Researcher: Let's set out the two chains first. The target is an NHL repeat-containing protein from the rotifer Rotaria sp. Silwood1, possibly one domain of it. Target sequence: MDENGSLYITDGGKNEVRRYRRGESQGTVVAGGNGYGNRLDQLSYPRYVFVDRDHSVYVSDEGNHRVMKWMEGAKQGIVVAGGQGQGNDLTQLSYPLGVVVDQLGTVYVADRGNNRIMRWPKGATQGSVIVGGNGK

Researcher: The binder is a nanobody of 116 residues, and this is the first baseline. Starting binder sequence: QVQLVESGGGLVQPRGSLRLSCAASGFIFSILYVSWYRQAPGKEREMVSTIRIGNGDTNYSDSVKGRFTISRDNAKNTVYLHMNSLKPEDTAVYYCNASTREEQPWGQGTQVTVSS

A model of the two together, with the target as the first chain:
Amino acid sequence: MDENGSLYITDGGKNEVRRYRRGESQGTVVAGGNGYGNRLDQLSYPRYVFVDRDHSVYVSDEGNHRVMKWMEGAKQGIVVAGGQGQGNDLTQLSYPLGVVVDQLGTVYVADRGNNRIMRWPKGATQGSVIVGGNGK
Amino acid sequence: QVQLVESGGGLVQPRGSLRLSCAASGFIFSILYVSWYRQAPGKEREMVSTIRIGNGDTNYSDSVKGRFTISRDNAKNTVYLHMNSLKPEDTAVYYCNASTREEQPWGQGTQVTVSS
């Protein structure tokens, strides 16, 4: 829910995130909504959403092993974490779930398939493991 | 930052072929995806094709599958759109778009016109 009382809901079946403003019965697609797939305008089983103060939507795109940022009004997302295939390299994620973003744009993601939490500074080419990891 | 320059547009007859180029410069190691979009007069900009730089995976819109091919030349930092079997419906300004983890810069566009 954002500061205006809008609710953001992931829909894994439709592979989209919808925003519902106060009093609306119909939401607006704010991320995905172009079918199941791995294009930058698609999502695959989106799981969690975080909304920043600029109304950018960060979504854990579980099936594509990436975290995406969709700016308000954008027609496609930016891959801000992972997205280099499923795996445990520092450029990769495996079945990402929970996501939070700080005021600097740093992404913290629960990299569930690798049993780790990763930190991805804004624009970083790879993340770092802050909890868990290989052999843990 | 990343800069993109498209070239190769022009006037072509139906069923003809054309190759568009998207030359990248600047911080090219940050580029994860390069896409071609197009915008016909009075229409919204629509995705045509995408290539994932890391592994070469490609995607195409249904309207161009089997006719268009996206490819890359790493030595020249250039992505191509090979357009075959062109139709009047393919007439549009074609834009190159790169996606990094921070920004998605656009090129200036190149006009493709398929005459009747």
């Amino acid at each position: 829910m954002d500061e205006n009382g809008s609710l953001y809901i992931t829909d894994g079946g439709k592979n989209e995130v919808r925003r519902y403003r106060r009093g609306e019965s119909q939401g607006t697609v704010v991320a995905g909504g172009n079918g199941y797939g791995n294009r930058l305008d698609q999502l695959s089983y989106p799981r969690y959403v975080f909304v920043d103060r600029d109304h950018s939507v960060y979504v854990s795109d579980e099936g594509n092993h990436r975290v995406m940022k969709w700016m308000e009004g954008a027609k496609q997302g930016i891959v801000v974490a992972g997205g280099q295939g499923q795996g445990n390299d520092l450029t990769q994620l495996s079945y990402p779930l929970g996501v939070v973003v700080d005021q600097l744009g740093t992404v913290y993601v629960a990299d569930r398939g690798n049993n780790r939490i990763m930190r991805w500074p804004k624009g970083a080419t790879q993340g770092s493991v802050i909890v868990g990891g290989n052999g843990k | 930052q990343v800069q993109l320059v498209e070239s190769g547009g022009g006037l072509v007859q139906p069923r003809g072929s054309l190759r568009l180029s998207c030359a990248a410069s600047g911080f090219i190691f940050s580029i994860l995806y390069v896409s071609w979009y197009r915008q016909a007069p009075g229409k919204e900009r629509e995705m045509v094709s995408t290539i994932r730089i890391g592994n070469g995976d490609t995607n195409y819109s249904d309207s161009v599958k089997g006719r268009f091919t996206i490819s890359r030349d790493n030595a020249k930092n250039t992505v191509y759109l090979h357009m075959n079997s062109l139709k009047p419906e393919d007439t549009a300004v074609y834009y190159c778009n790169a996606s990094t983890r921070e920004e998605q810069p656009w090129g200036q566009g190149t006009q493709v016109t398929v005459s009747s």

Researcher: I number both chains sequentially as shown. Where does the binder sit?

Modeller: On a mixed surface of strands and loops. NHL repeats typically build a beta-propeller, and the site here has three parts. One is a polar loop, Asn38, Arg39 and Leu40, with Arg66 nearby. The next is a stretch from Lys75 to Gly85, with Val79, Val80 and Ala81 in a strand and glycines around them. The last is Trp120 with the loop Lys122 to Thr125. In the starting model, the binder's CDR1 residue Tyr33 packs against target Leu40 and Val79. In CDR2, Arg52 hydrogen-bonds to the backbone of Gly83 and Gln84, and Asn59 hydrogen-bonds to Asn38. In CDR3, Arg101 packs against Ala81, Trp120 and Gly123 and hydrogen-bonds to the backbone of Gly82 and Ala124, while Glu102 lies against Lys122 and Gly123. Framework residues Tyr37, Glu44 and Met47 also touch the target.

Researcher: How far can we trust any of this?

Modeller: Both the structures and the outcomes are computed: a model builds each interface, and the binding effect is predicted by scoring it. Nothing here is measured, so whether any of these designs really binds is unknown.

Researcher: Start with CDR1. Does Y33M confer improved recognition of the target?

Modeller: No, predicted recognition worsens, so the baseline stays. Tyr33 packs on the target's Leu40 and Val79, and the model can't place Met33 with any confidence. Methionine is still hydrophobic but has no aromatic ring, so the loss of that flat, rigid surface may be what hurts.

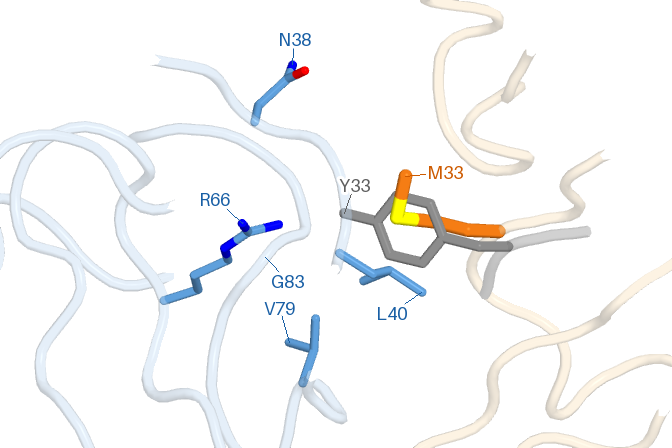
Close-up of Y33M, with the old side chain gray, the new one orange and target residues including Leu40 and Val79 blue. Each close-up shows one of several predicted models, with close polar atoms joined by dashes; the text follows the consensus of the predictions, so the two can differ.

Researcher: Now a double change in CDR3. If we make S99A/E102S, do we lose affinity?

Modeller: Yes, predicted affinity falls, and by a lot; the baseline is unchanged. Ser99 only grazes target Leu40, Gly77 and Ile78, while Glu102 packs against Lys122 and Gly123. Neither replacement gets a reliable position. Serine is smaller than glutamate and uncharged, so it probably offers Lys122 less, but the two changes come together and the loss can't be assigned to either.

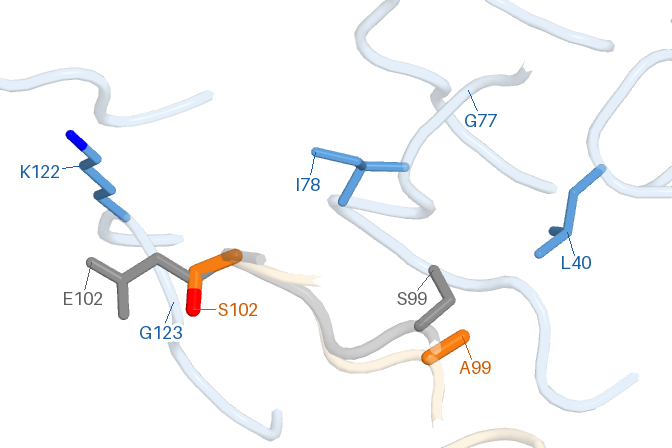
Close-up of S99A/E102S beside target residues Leu40, Gly77, Ile78, Lys122 and Gly123.

Researcher: Position 50 in CDR2 has no steady contact with the target. What consequence does T50Q have for binding?

Modeller: Binding is predicted to become stronger, and Gln50 is carried into the new baseline. Where Thr50 makes no lasting contact, Gln50 packs on target Arg39 and Leu40, and its side chain hydrogen-bonds to the backbone of Leu40. The likely reason is reach: glutamine is longer, and its amide suits a polar loop.

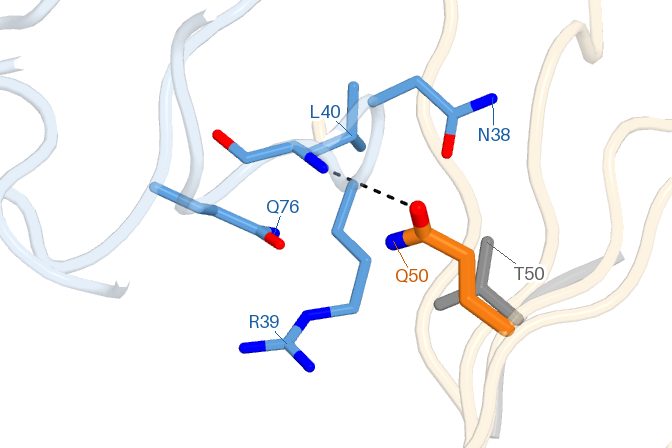
Close-up of T50Q beside target residues Asn38, Arg39, Leu40 and Gln76.

Researcher: Quick sanity check on R101K in CDR3, which keeps the positive charge: gain, loss, or wash?

Modeller: Loss, and a large one by prediction, so the baseline with Gln50 stands. Arg101 hydrogen-bonds to the backbone of target Gly82 and Ala124 and packs on Trp120 and Gly123. Lys101 has no dependable placement. Since the charge is the same, charge alone evidently isn't enough; arginine's broader group, with more hydrogen-bonding capacity, is probably what matters.

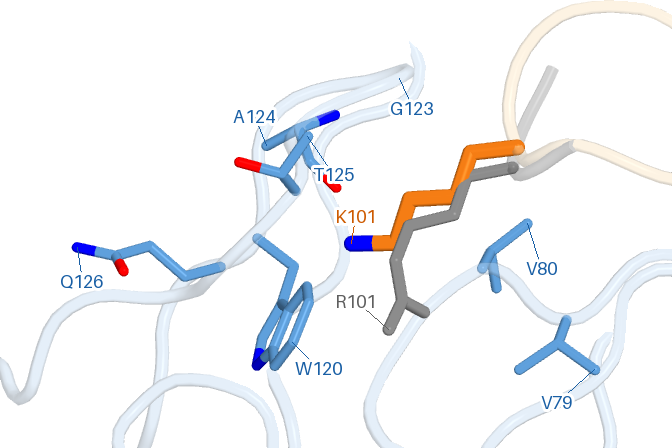
Close-up of R101K, the variant laid onto the earlier design's pose, near target residues Trp120, Gly123 and Ala124.

Researcher: Back to CDR2. Does R52L confer improved recognition of the target?

Modeller: No; predicted recognition is about the same, and the baseline keeps Arg52. The arginine side chain hydrogen-bonds to the backbone of target Gly83, whereas Leu52 only brushes Gly83 and Gln84. Elsewhere, the binder's Arg101 picks up packing on Ala81 and Gln50 loses its packing on Leu40. The lost hydrogen bond seems to be worth little overall, perhaps because this arginine is largely replaceable here.

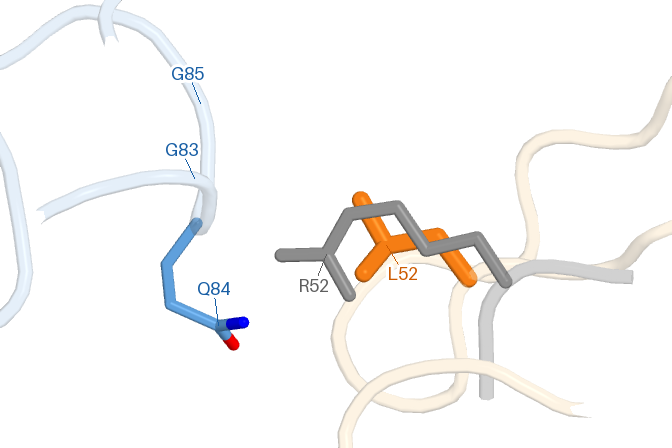
Close-up of R52L beside target residues Gly83, Gln84 and Gly85.

Researcher: Gly54, also in CDR2, has no side chain to offer. If we make G54Y, do we lose affinity?

Modeller: No, we gain it, according to the prediction, and Tyr54 joins the baseline. Gly54 has no steady contact, while Tyr54 packs on target Gln84 and Gly85 and hydrogen-bonds to the backbone of Gly85. In the same model, the binder's Leu32 now packs on Val79, and Tyr33 hydrogen-bonds to the backbone of Asn38. A large aromatic side chain with a hydroxyl plausibly suits this open, glycine-rich loop, since it can both cover it and bond to it.

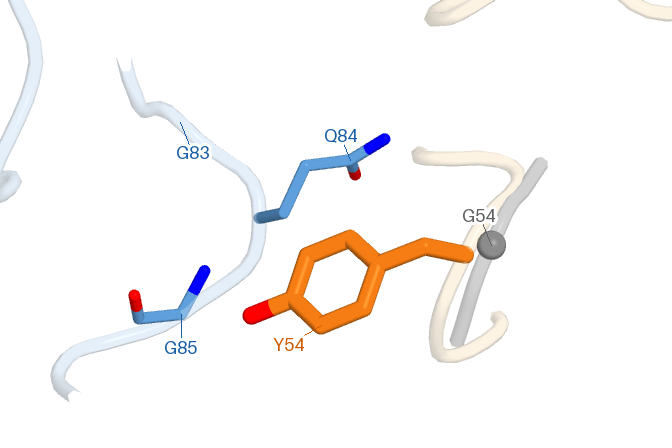
Close-up of G54Y beside target residues Gly83, Gln84 and Gly85.

Researcher: That brings Leu32 of CDR1 into play. What consequence does L32S have for binding?

Modeller: Binding is predicted to become much weaker, and the baseline holds. Leu32 packs on target Val79, and Ser32 makes no steady contact. Tyr33 shifts too, packing on Val79 but losing its hydrogen bond to the backbone of Asn38, while Tyr37 gains packing on Gln76. A small polar side chain is a poor partner for valine, which probably accounts for part of the drop.

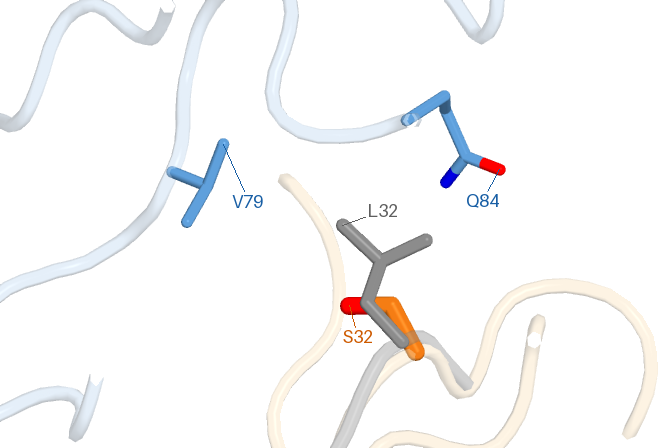
Close-up of L32S beside target residues Val79 and Gln84.

Researcher: Then stay hydrophobic and go bigger. Quick sanity check on L32F: gain, loss, or wash?

Modeller: Loss, again a large one in the predictions, so Leu32 remains in the baseline. Phe32 actually touches more of the target than leucine does, packing on Val79, Gly83 and Gln84. The one listed cost is that the binder's Tyr54 no longer packs on Gly85. The bulkier ring may crowd its neighbour, but these contacts don't really explain so large a drop.

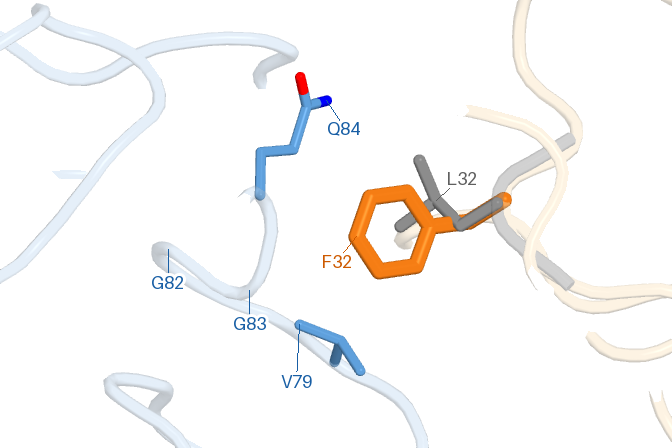
Close-up of L32F beside target residues Val79, Gly82, Gly83 and Gln84.

Researcher: Another CDR3 pair. Does R101T/E102Y confer improved recognition of the target?

Modeller: No, predicted recognition worsens sharply, and the baseline is kept. Arg101 still hydrogen-bonds to the backbone of target Gly82 and Ala124 and packs on Trp120 and Gly123; Glu102 packs on Gly123. The model positions neither Thr101 nor Tyr102 with confidence. Threonine is too short to replace arginine's reach, a likely contributor, though the pair doesn't show how much Tyr102 adds to the loss.

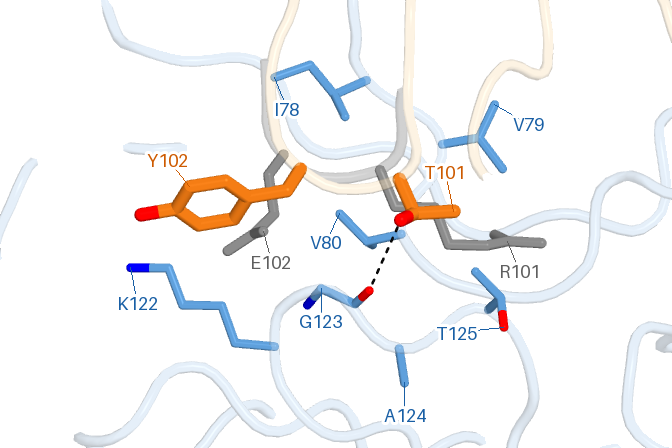
Close-up of R101T/E102Y near target residues Val79, Lys122, Gly123 and Ala124.

Researcher: Two CDR2 changes together. If we make Y54F/N59L, do we lose affinity?

Modeller: Yes, affinity is predicted to fall a long way, and the baseline doesn't move. Phe54 keeps packing on target Gln84 but loses Gly85, both the packing and the hydrogen bond to its backbone. Leu59 still packs on Arg39 but gives up the hydrogen bond that Asn59 makes to Asn38. The binder's Tyr33 and Gln104 also lose hydrogen bonds, to the Asn38 backbone and to Gln76, though Tyr33 gains packing on Val79. Both changes remove polar groups, which fits the loss, but their shares can't be separated.

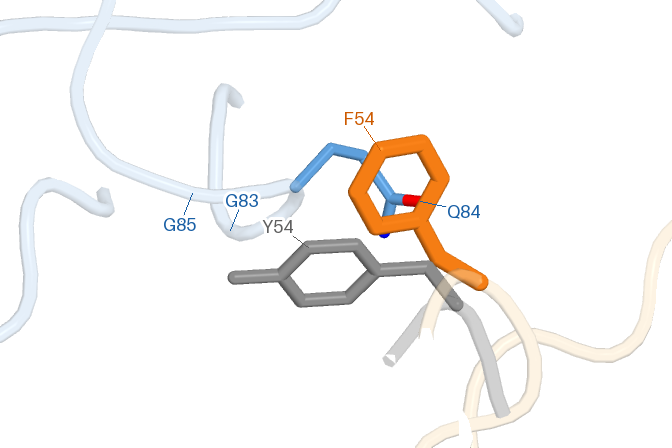
Close-up of the Y54F part of the pair, beside target residues Gly83, Gln84 and Gly85.

Researcher: Ser99 on its own this time. What consequence does S99N have for binding?

Modeller: Binding is predicted to become far weaker, so Ser99 stays in the baseline. It only lightly touches target Leu40 and Gly77, and Asn99 has no trustworthy placement. Asparagine is polar like serine but larger, so limited room is a possible reason. The few contacts can't confirm it.

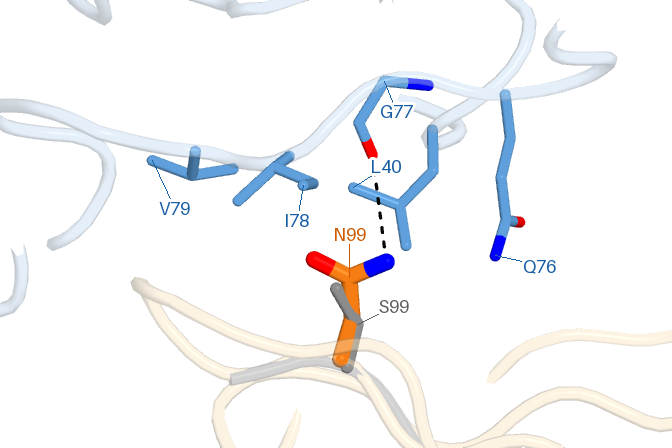
Close-up of S99N beside target residues Leu40, Gln76, Gly77, Ile78 and Val79.

Researcher: Now one change in CDR1 with one in CDR3. Quick sanity check on Y33F/R101Y: gain, loss, or wash?

Modeller: Loss, predicted to be large, and the baseline stands. Tyr33 packs on target Leu40 and hydrogen-bonds to Arg66 and to the backbone of Asn38. Arg101 has its usual hydrogen bonds to the backbone of Gly82 and Ala124, plus packing on Trp120 and Gly123. Neither new side chain is placed reliably. Phenylalanine lacks the hydroxyl and tyrosine lacks arginine's charge, so both could hurt, and the trial doesn't isolate either.

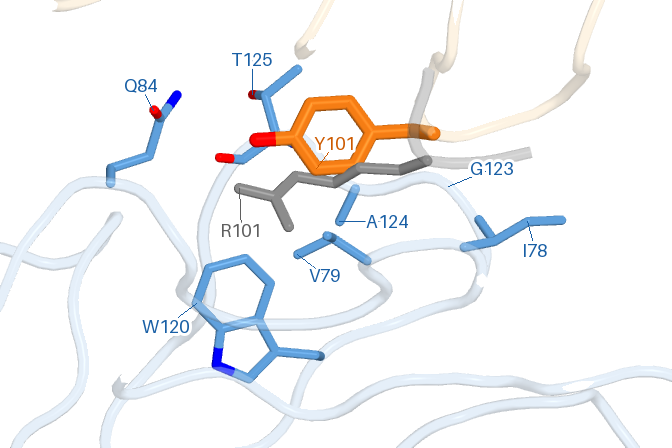
Close-up of the R101Y part of the pair, laid onto the earlier design's pose, near target residues Val79, Trp120, Gly123 and Ala124.

Researcher: Suppose position 33 keeps an aromatic ring but a larger one. Does Y33W confer improved recognition of the target?

Modeller: No, recognition is predicted to worsen, though less severely than in the last trial. The baseline keeps Tyr33. Trp33 still packs on target Leu40, but the hydrogen bonds to Arg66 and to the Asn38 backbone are gone. The ring alone doesn't seem to be enough; the hydroxyl probably earns its place.

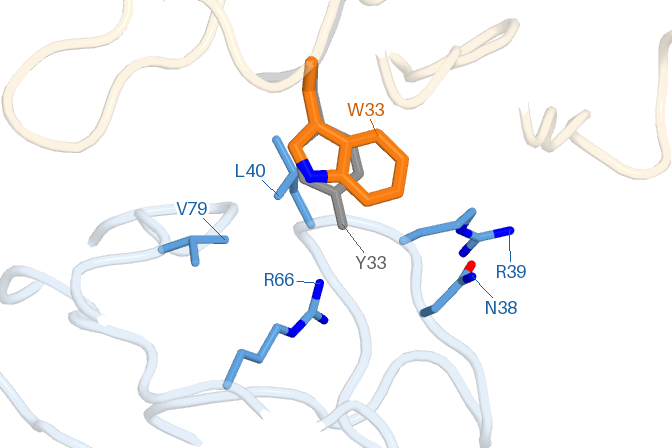
Close-up of Y33W beside target residues Asn38, Leu40, Arg66 and Val79.

Researcher: Next, CDR2 and CDR3 together. If we make N59F/R101H, do we lose affinity?

Modeller: Yes, affinity is expected to fall, and the baseline is unchanged. His101 looks busy: it hydrogen-bonds to the backbone of target Gly82 and Ala124 and packs on Val79, Val80, Gly123, Ala124 and Thr125, although it loses Trp120. Phe59 packs on Asn38 and Arg39 but can't replace Asn59's hydrogen bond to Asn38. Leu32 gains packing on Gln84, and Gln104 loses its hydrogen bond to Gln76. The lost polar contacts may outweigh the added packing, but the pair doesn't say which change is responsible.

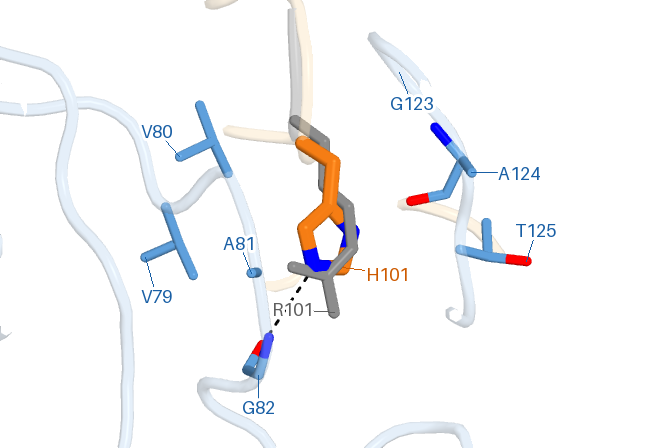
Close-up of the R101H part of the pair, beside target residues Val79, Val80, Gly82, Gly123 and Ala124.

Researcher: Position 99 again, with a charge. What consequence does S99E have for binding?

Modeller: Binding is predicted to become much weaker, and the baseline retains Ser99. The serine barely meets target Leu40 and Gly77, and Glu99 can't be placed with confidence. Glutamate is both larger and charged, and either property could be unwelcome beside leucine and glycine.

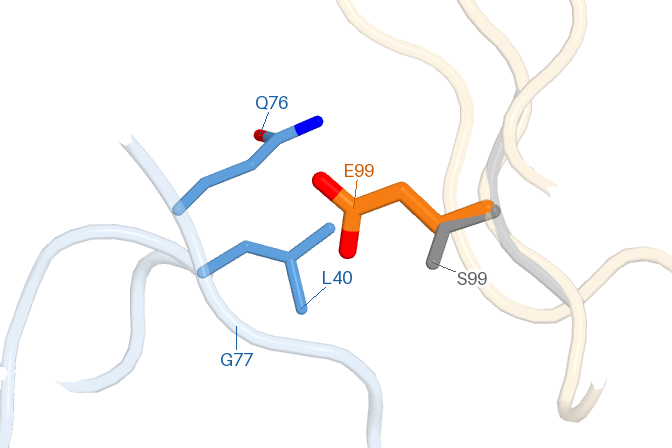
Close-up of S99E, laid onto the earlier design's pose, beside target residues Leu40, Gln76 and Gly77.

Researcher: One more pairing of CDR2 with CDR3. Quick sanity check on R52L/E102I: gain, loss, or wash?

Modeller: Gain, by prediction, and both changes enter the baseline. Arg52 packs on target Asn38 but sits near Arg66, which carries the same charge. Leu52 merely skims Gly83, yet it removes that likely repulsion. Glu102 packs on Gly123, while Ile102 packs on both Lys122 and Gly123, perhaps through the carbon chain of the lysine. R52L alone is neutral in an earlier trial, but that baseline lacks Tyr54, so the credit can't be handed to E102I with certainty.

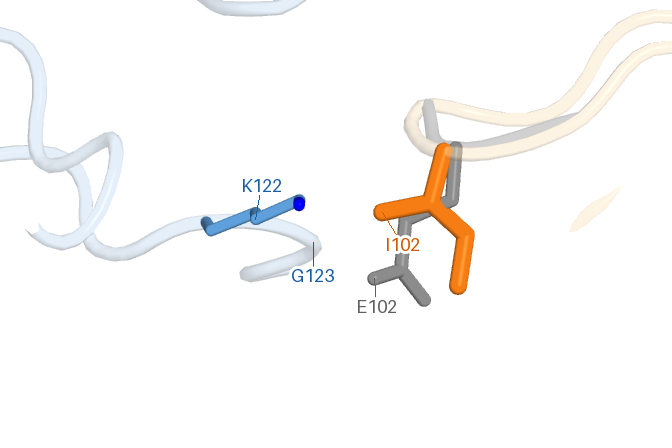
Close-up of the E102I part of the pair, beside target residues Lys122 and Gly123.

Researcher: Which design is the overall best, then?

Modeller: This last baseline, which differs from the start by T50Q, G54Y, R52L and E102I. It is predicted to bind far better than the starting design, and its modelled interface is confident. Best design sequence: QVQLVESGGGLVQPRGSLRLSCAASGFIFSILYVSWYRQAPGKEREMVSQILIYNGDTNYSDSVKGRFTISRDNAKNTVYLHMNSLKPEDTAVYYCNASTRIEQPWGQGTQVTVSS

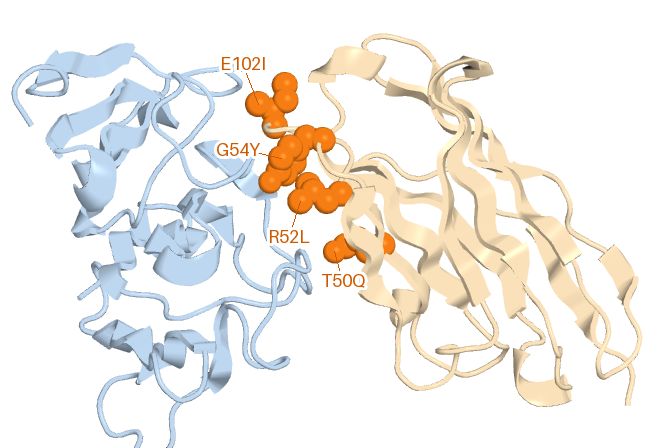
The whole final complex, with the target pale blue, the binder pale orange and the side chains that differ from the start shown as orange spheres.

Researcher: So what does this target want from a binder?

Modeller: The predictions favor polar side chains with reach around the Asn38 to Leu40 loop. Gln50 serves Arg39 and Leu40, and Asn59 bonds to Asn38; the hydrophobic replacements at 59 appear only in losing pairs, so that preference is tentative. Position 33 favors tyrosine, a ring with a hydroxyl: methionine and tryptophan both lose alone, and phenylalanine loses in a pair.

Researcher: And the strand and the glycine loops?

Modeller: Position 32 favors leucine against Val79, since both serine and phenylalanine cost a great deal. Position 54 favors tyrosine over glycine at Gln84 and Gly85; its hydroxyl probably helps, though phenylalanine is tried only alongside N59L. Position 101 favors arginine, reaching Gly82, Trp120, Gly123 and Ala124. Even lysine loses badly there, while threonine, tyrosine and histidine all lose in pairs.

Researcher: What about 52, 99 and 102?

Modeller: Arginine at 52 looks dispensable, and leucine is acceptable. Ser99 is best left alone: asparagine and glutamate each lose heavily, and alanine loses in a pair, for reasons the contacts don't settle. At 102, isoleucine against Lys122 and Gly123 looks promising, but it is seen only together with R52L. In short, the predictions advise against trimming the polar groups that bond to the loops, adding bulk at 32 or 99, or assuming that a matching charge can stand in for Arg101.